The starting design is a nanobody modelled against an IreB family regulatory phosphoprotein from Bacillota, and it sits on a largely helical face of that target.

Target sequence: MPSSPNETRRFPLVRDQLRAAAIRRSFQLAYEALREKGYEPIDQLIGYLMSGDPAYVTSHRGARSAMRQFARDELIEELLRYYFEGEA

Starting nanobody: QVQLVETGGGLVQPGGSLRLSCTASGFTLKDYIVTWYRQAPGKQRELVAVIYPGGDGTNYTDSVRGRFTISRDNTKNMVYLQMNSLKPEDTAVYYCNVFENSSWGQGTQVTVSS

Backbone model:
Amino acid sequence: MPSSPNETRRFPLVRDQLRAAAIRRSFQLAYEALREKGYEPIDQLIGYLMSGDPAYVTSHRGARSAMRQFARDELIEELLRYYFEGEA
Amino acid sequence: QVQLVETGGGLVQPGGSLRLSCTASGFTLKDYIVTWYRQAPGKQRELVAVIYPGGDGTNYTDSVRGRFTISRDNTKNMVYLQMNSLKPEDTAVYYCNVFENSSWGQGTQVTVSS
């Protein structure tokens, strides 16, 4: 824990390339499955990431199960890496 | 806790082949990302192969790419690892799992030696 209120806390990250690729694939699956079911995929994914409620993600094509296999902080990590570092 | 059962290991010569099988009791694998890991003596368990649900593909670590093939049969609730061109460095206990599960089965021993 930080020793004063102004100190930045460290967030511990552990990354495996195959696990990271599985996360990215799960996002793609969820996007496609949501669109196929008539939802706005970005709205639904934001709903899930902000609330933790898997009901925002369709069960179609196993998308809900695939997204739930990962902690939300891992999902967010991969989004941030894609935004700042691009795909490997 | 989810329990997965691995079978199909054995002793083979270098260059040989084995097919490992994975099934789960009490739940269906069809919607899950299913994984194969291996653990050699004195080493940490490593992820070697991944299969995505719904026919969305597979992935492998570089050391096994082109030699190992992960597949699934949803009608039998089974996932397989076909291991070809086996090398002594493939010797390990092999485990299947799903990413969210922290429990491990007994694994199946693969030994590649002349």

Residues are numbered sequentially along each chain, without an antibody scheme. The nanobody's CDR1 lies along target residues Gly62, Ala66, Gln69 and Phe70. CDR2 reaches the target's Leu18, Ala22, Arg25 and Arg61, with framework Leu47 also touching Leu18, while CDR3 meets Arg19, Ala22, Gln69 and Phe70. All structures and effects are computed rather than measured, each effect coming from a comparison of predicted interfaces. Every mutation is in the nanobody, and each design is built on and compared with the current lead, initially the starting design.

The first design carries Asp31→Val in CDR1, where the aspartate rests against the target's Gly62. Predicted binding is essentially unchanged, and the mutation is not kept. Valine retains that contact and adds target Ser65, which suggests that the negative charge contributes little here.

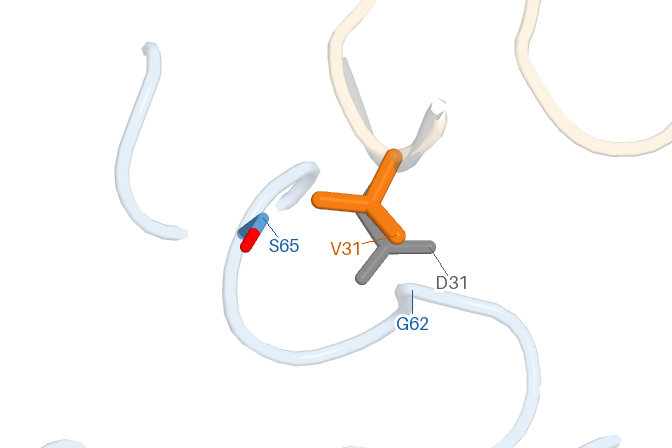
Asp31→Val beside Gly62 and Ser65, with the old side chain in gray, the new one in orange and target residues in blue. Only one of the repeated predictions is pictured each time, with dashes for its possible hydrogen bonds; some don't hold up in repeat predictions, and the text doesn't count them.

Glu100→Phe replaces a CDR3 residue that lies against the target's Gln69. Predicted binding stays about level, so the current lead stands. The ring touches the same glutamine and finds no new partner, while nanobody Asp31 and Ile33 lose contact with target Gly62 and Ala66, respectively.

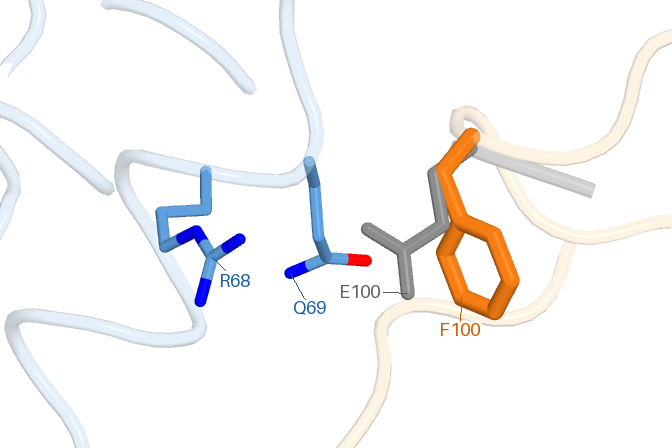
Glu100→Phe with target residues Arg68 and Gln69.

Asp31→Lys reverses the charge next to the target's Gly62. It makes no appreciable difference to predicted binding and is set aside. Lysine only grazes target Ser65. Since acidic, basic and small nonpolar residues fare alike, this position probably lies at the rim of the interface.

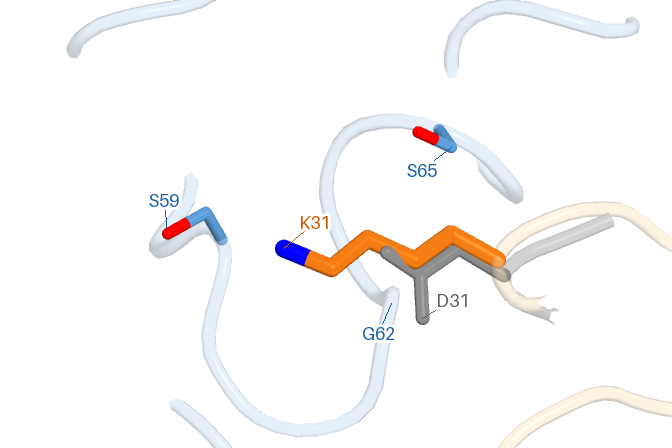
Asp31→Lys with target residues Ser59, Gly62 and Ser65.

In CDR2, Asn59→Lys alters a residue that touches the target's Leu18. Predicted binding is much weaker, and the mutation is rejected. The nanobody has no reliable placement, so new contacts cannot be read. A long, charged side chain may be poorly suited to a site beside leucine.

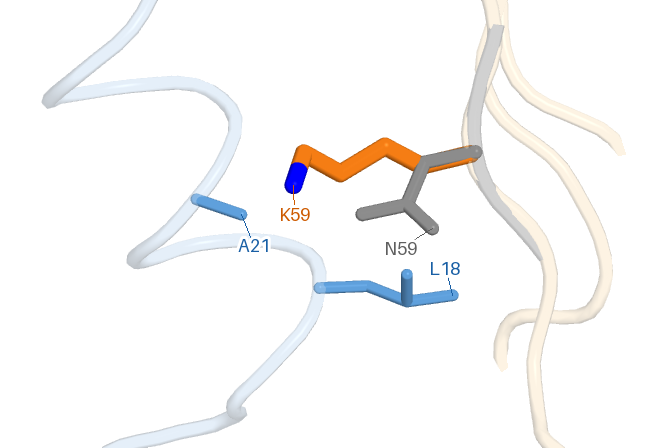
Asn59→Lys, laid onto the earlier design's pose, with target residues Leu18 and Ala21.

The next design pairs Gly57→Leu with Phe99→Leu. The CDR2 glycine only brushes target Arg25, whereas the CDR3 phenylalanine lies against target Arg19, Ala22 and Phe70. Together they weaken predicted binding sharply, and neither is kept. The pose becomes uncertain. Losing either the glycine's backbone freedom or the aromatic ring could be responsible, and this design cannot separate the two.

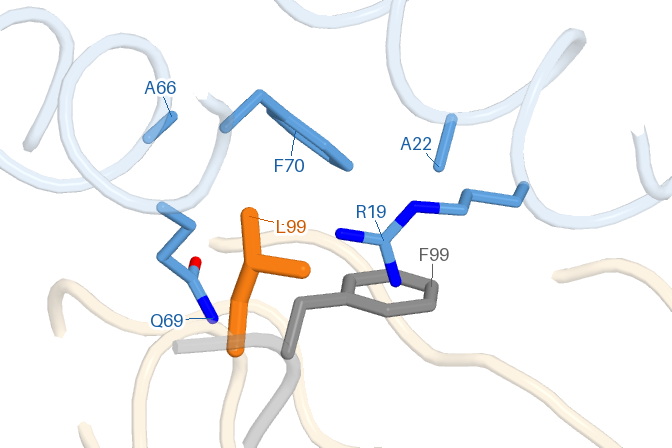
Phe99→Leu, laid onto the earlier design's pose, with target residues Arg19, Ala22, Ala66, Gln69 and Phe70.

Asp56→Trp changes a CDR2 residue that forms a salt bridge with target Arg61 and a backbone hydrogen bond with target Arg25. Predicted binding is stronger, and this design becomes the current lead. The hydrogen bond survives, and the indole spreads across the target's Arg25, Gln28, Leu29, Glu32 and Arg61. Nearby, nanobody Pro53 gains contact with target Gly62, and Gly54 makes a backbone hydrogen bond to Arg61. Long polar side chains offer considerable hydrocarbon surface, and covering it along with the leucine probably outweighs an exposed salt bridge.

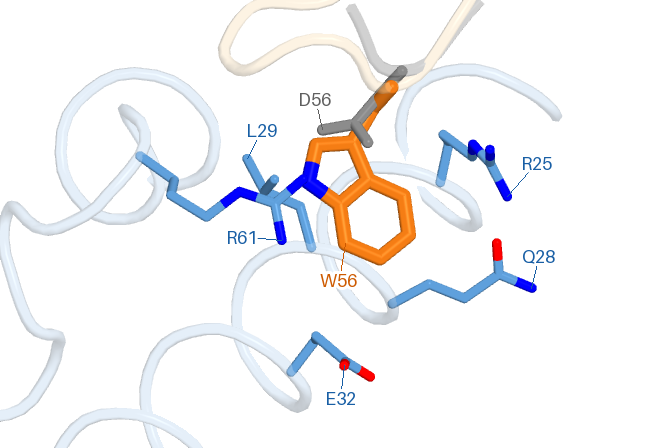
Asp56→Trp with target residues Arg25, Gln28, Leu29, Glu32 and Arg61.

Glu100→Phe is now made in the Trp56 background, where the glutamate touches target Gln69, forms a salt bridge with Arg19 and lies near the like-charged Glu74. This time predicted binding is weaker, and the current lead is retained. Phenylalanine keeps only the Gln69 contact, while nanobody Trp56 loses target Gln28 and Phe99 loses Gln69. The salt bridge, absent from the starting model, may explain why the same mutation now has a cost.

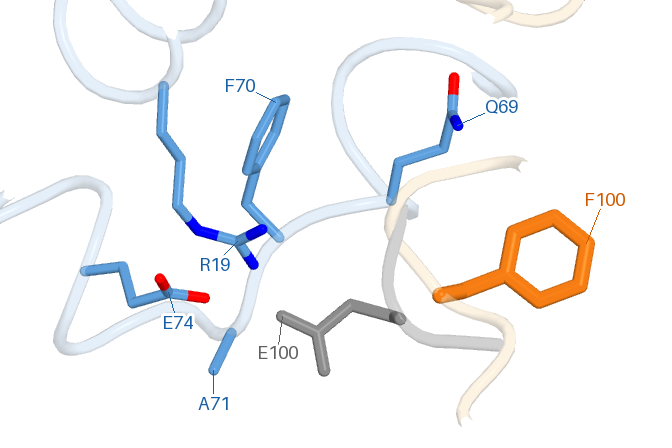
Glu100→Phe with target residues Arg19, Gln69, Phe70, Ala71 and Glu74.

Tyr52→Lys exchanges a CDR2 ring that rests on the target's Ala22 and Arg25. The result is far weaker predicted binding, and the design is dropped. No dependable pose emerges. Lysine would bring a positive charge close to the arginine while removing a broad packing surface, and either could be costly.

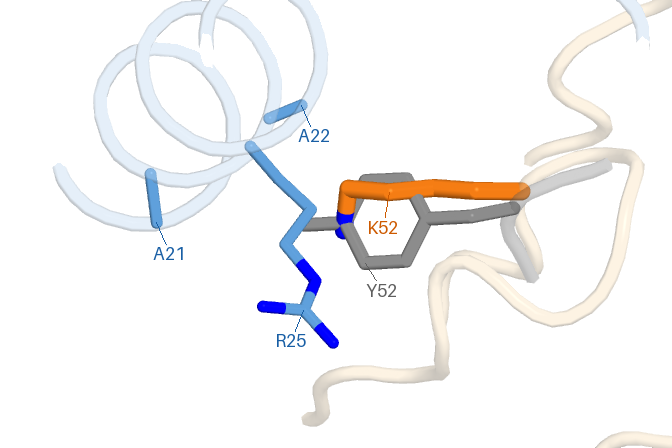
Tyr52→Lys, laid onto the earlier design's pose, with target residues Ala21, Ala22 and Arg25.

Gly54→Ser adds a side chain where the CDR2 backbone hydrogen-bonds to target Arg61. Predicted binding hardly moves, so glycine stays. Serine lies against Arg61 and bonds to its backbone, but nanobody Pro53 loses target Gly62. The gain and loss may roughly cancel.

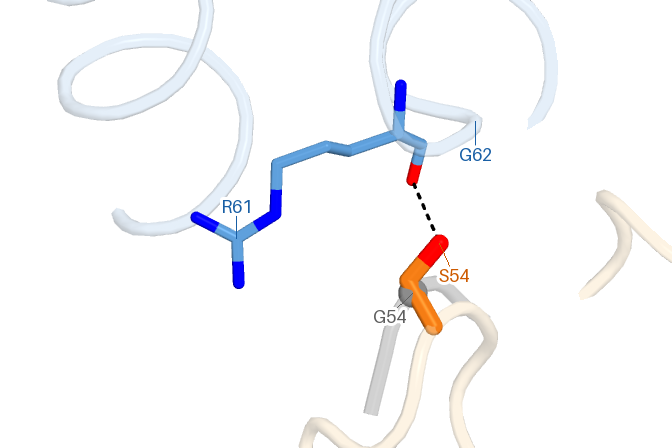
Gly54→Ser with target residues Arg61 and Gly62.

Phe99→Tyr adds a hydroxyl to the ring that, in the current lead, sits among target Arg19, Ala22, Gln69 and Phe70. Predicted binding becomes much weaker, and the mutation is discarded. The complex is no longer modelled with confidence. Such a large effect from one hydroxyl suggests a snug, nonpolar site without room or a hydrogen-bonding partner for it.

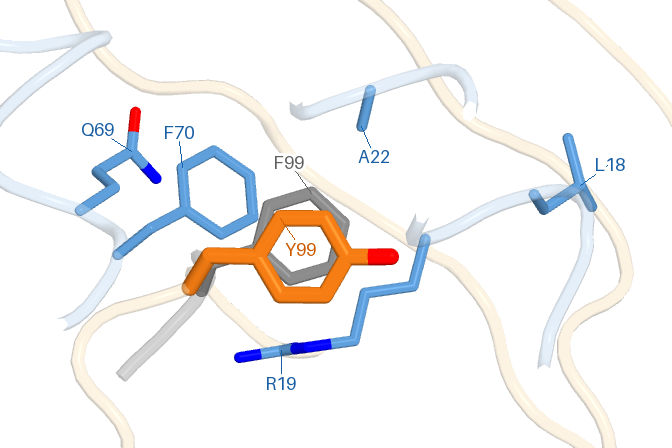
Phe99→Tyr with target residues Leu18, Arg19, Ala22, Gln69 and Phe70.

Phe99→Asn puts a small amide in place of the same ring, between the target's Arg19, Ala22, Gln69 and Phe70. Here too predicted binding is far weaker, leaving the current lead in place. The pose is again unresolved. Asparagine would underfill the site and add polarity, so both single mutations point to a need for a well-fitting hydrophobic group.

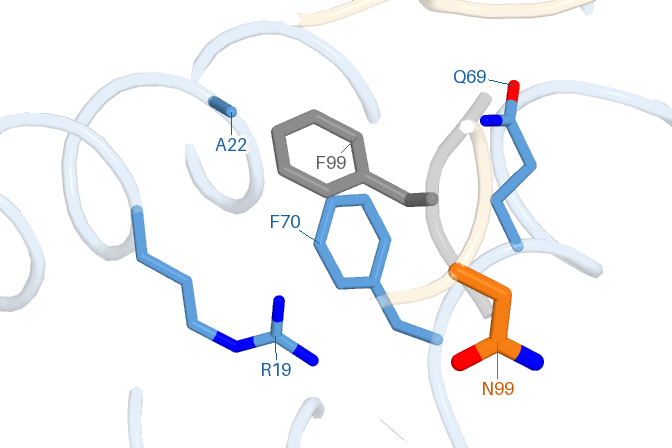
Phe99→Asn with target residues Arg19, Ala22, Gln69 and Phe70.

Pro53→Leu affects a CDR2 residue in contact with target Leu29 and Gly62. A large loss of predicted binding follows, and proline is retained. Leucine touches target Ala66 instead, and other contacts disappear: nanobody Asp31 with Gly62, Tyr32 with Ser65, and Trp56 with Arg61. The compact, rigid proline probably holds the loop in a shape that lets both CDR1 and CDR2 settle.

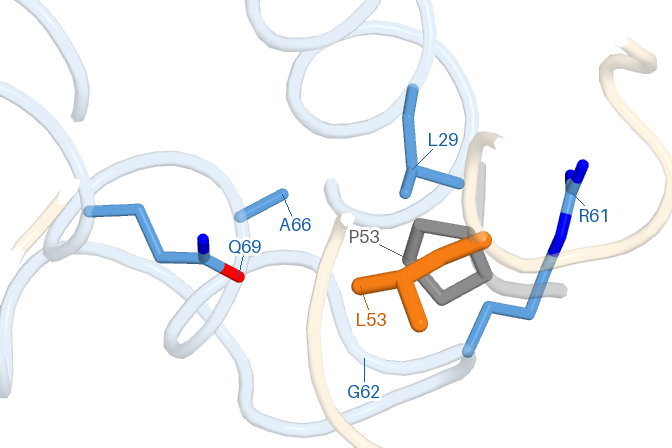
Pro53→Leu with target residues Leu29, Arg61, Gly62, Ala66 and Gln69.

In CDR1, Ile33→Tyr replaces a residue that lies against target Ala66, Gln69 and Phe70 and makes a backbone hydrogen bond to Gln69. Predicted binding is weaker, and the design is not adopted. Tyrosine keeps that bond and the Ala66 and Phe70 contacts, and reaches target Ala22, bonding to its backbone. Elsewhere, nanobody Asp31 gains a backbone bond to Gln69, while Leu47 and Thr61 reach target Asp16 and Leu18. However, Asp31 and Pro53 both leave Gly62, and Tyr32 leaves Ser65. The larger ring seems to shift the nanobody into a poorer overall fit despite the additions.

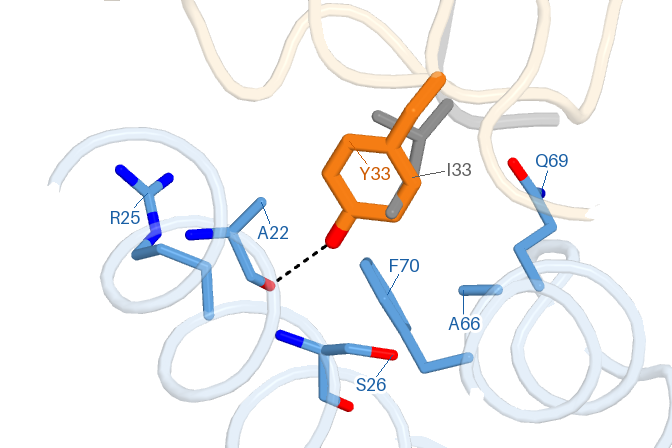
Ile33→Tyr with target residues Ala22, Arg25, Ser26, Ala66, Gln69 and Phe70.

Tyr52→Glu introduces an acid where the ring meets target Ala22 and Arg25. Predicted binding weakens greatly, and the current lead holds. No trustworthy placement is found, although glutamate could in principle pair with the arginine. Because both charges fare badly, lost nonpolar packing or burial of a charge is a likelier explanation than repulsion alone.

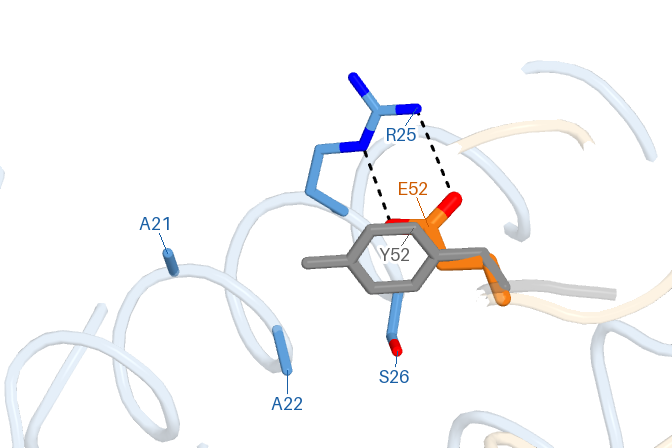
Tyr52→Glu with target residues Ala21, Ala22, Arg25 and Ser26.

Glu100→Ser shortens the side chain that pairs with target Arg19, touches Gln69 and sits near Glu74. This gives weaker predicted binding and is not carried forward. Serine still meets Gln69, but the salt bridge is gone, and nanobody Tyr32 and Trp56 lose target Ser65 and Gln28, respectively. With both a large and a small replacement faring worse, the charge pair appears useful in this background.

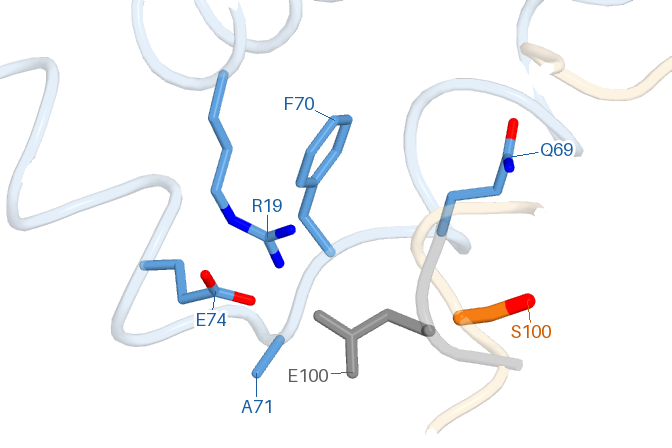
Glu100→Ser with target residues Arg19, Gln69, Phe70, Ala71 and Glu74.

Val50→Tyr and Tyr52→Met are made together in CDR2, where valine touches target Leu18 and tyrosine touches Ala22 and Arg25. The pair gives stronger predicted binding, and both mutations enter the current lead. Tyr50 covers target Leu18 and Ala22 and hydrogen-bonds to the Ala22 backbone, while Met52 lies along Arg25 and Ser26. The new ring appears to take over the alanine, whose small side chain leaves the helix backbone accessible, and methionine keeps position 52 nonpolar. Neither mutation is tested alone, so the gain belongs to the pair.

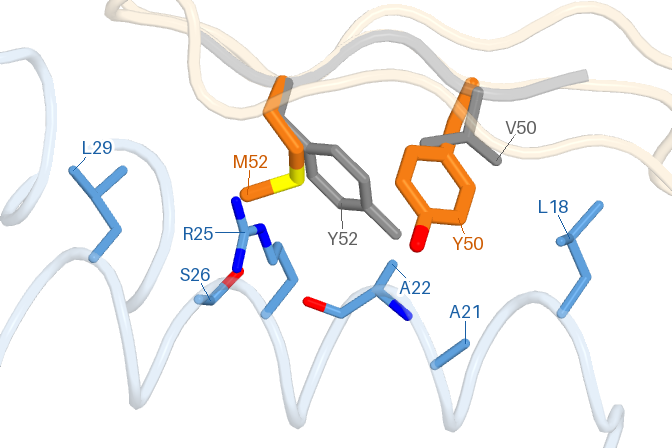
Val50→Tyr and Tyr52→Met with target residues Leu18, Ala21, Ala22, Arg25, Ser26 and Leu29.

Glu100→Gly removes a side chain that, in the current lead, touches target Gln69 but no longer pairs with Arg19. Predicted binding is stronger, and glycine is carried forward. It makes only glancing contact with Gln69, but neighboring nanobody Phe99 gains a backbone hydrogen bond to that residue. With no salt bridge left to lose, glycine's flexibility may let CDR3 settle closer. The phenylalanine and serine variants have different backgrounds, so they offer no direct comparison.

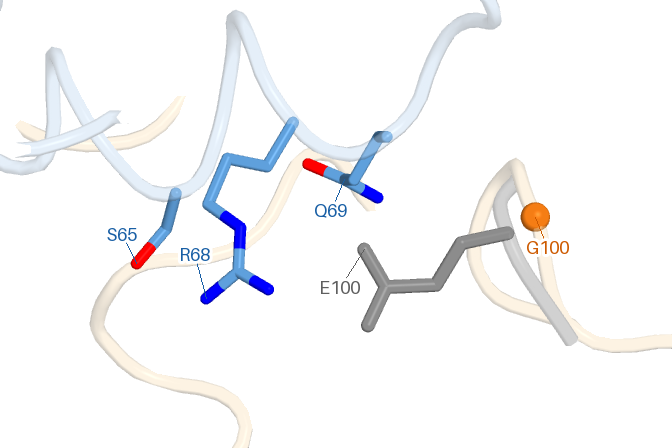
Glu100→Gly with target residues Ser65, Arg68 and Gln69.

Asp31→Trp places an indole at the CDR1 position adjoining target Gly62. Predicted binding is much weaker, and aspartate stays. The model gives no secure pose to inspect. Valine and lysine are tolerated here in the starting design, so the rigid bulk of tryptophan is a plausible cause, although the background also differs.

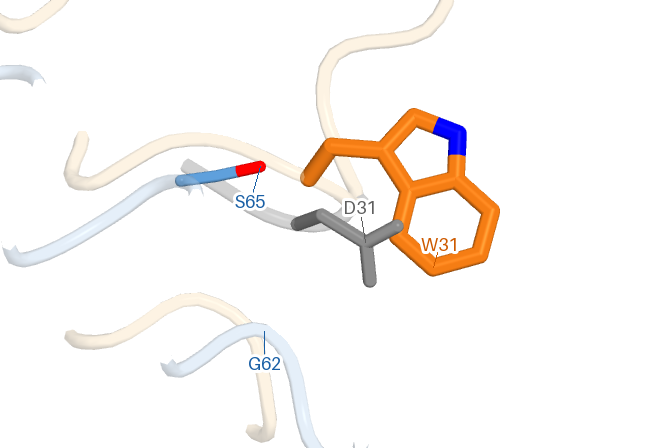
Asp31→Trp, laid onto the earlier design's pose, with target residues Gly62 and Ser65.

Trp56→Asp is combined with Asn59→Met. The tryptophan spans target Arg25, Gln28, Leu29, Glu32 and Arg61, with a backbone bond to Arg25, and the asparagine touches Leu18. Far weaker predicted binding results, and both mutations are rejected. Asp56 recovers the Arg61 salt bridge but none of the indole's packing, while Met59 still touches Leu18. Nanobody Thr58 gains a backbone bond to Arg25, but Leu47 loses target Arg19 and Met52 loses Ser26. Removing tryptophan probably contributes, given its earlier benefit alone, although a cost from methionine cannot be excluded.

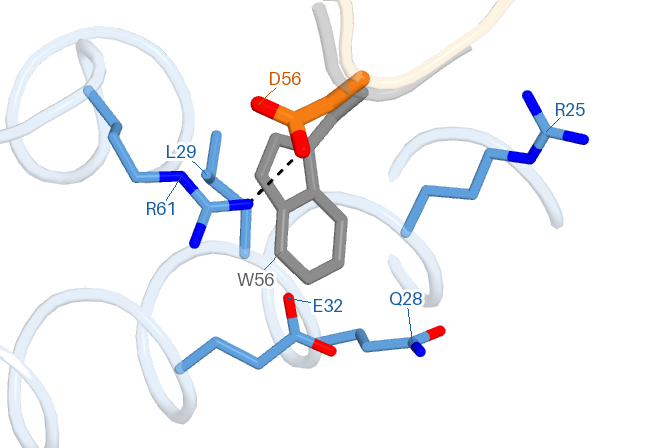
Trp56→Asp with target residues Arg25, Gln28, Leu29, Glu32 and Arg61.

The best design overall carries Val50→Tyr, Tyr52→Met, Asp56→Trp and Glu100→Gly. Its predicted binding is much stronger than that of the starting design, and its interface is modelled with confidence.

Final nanobody: QVQLVETGGGLVQPGGSLRLSCTASGFTLKDYIVTWYRQAPGKQRELVAYIMPGGWGTNYTDSVRGRFTISRDNTKNMVYLQMNSLKPEDTAVYYCNVFGNSSWGQGTQVTVSS

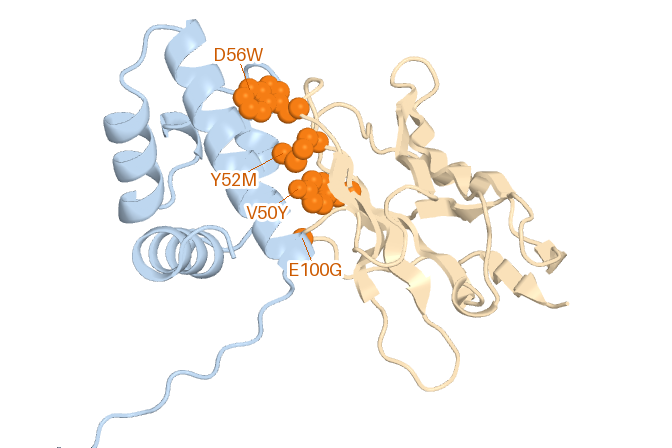
The final complex, with the target in pale blue, the nanobody in pale orange and the side chains that differ from the start as orange spheres.

Against this target, the predictions favor broad, uncharged coverage of the helical face, supported by hydrogen bonds involving the backbone. They favor phenylalanine at nanobody position 99, between target Arg19, Ala22, Gln69 and Phe70, with isoleucine at 33 against Ala66, Gln69 and Phe70. In CDR2 they favor tryptophan at 56 across the patch around target Arg25 and Leu29, proline at 53, and the pairing of tyrosine at 50 with methionine at 52 along the helix from Leu18 to Ser26. In that setting glycine is preferred at 100, whereas glutamate appears useful when it can reach target Arg19.

Position 31 accepts valine or lysine, and 54 accepts serine, without predicted gain. The predictions disfavor either charge at 52, lysine at 59, polar groups at 99, leucine at 53, and large aromatic rings at 31 or 33. Added bulk is favored where it covers more of the target without displacing the contacts around it.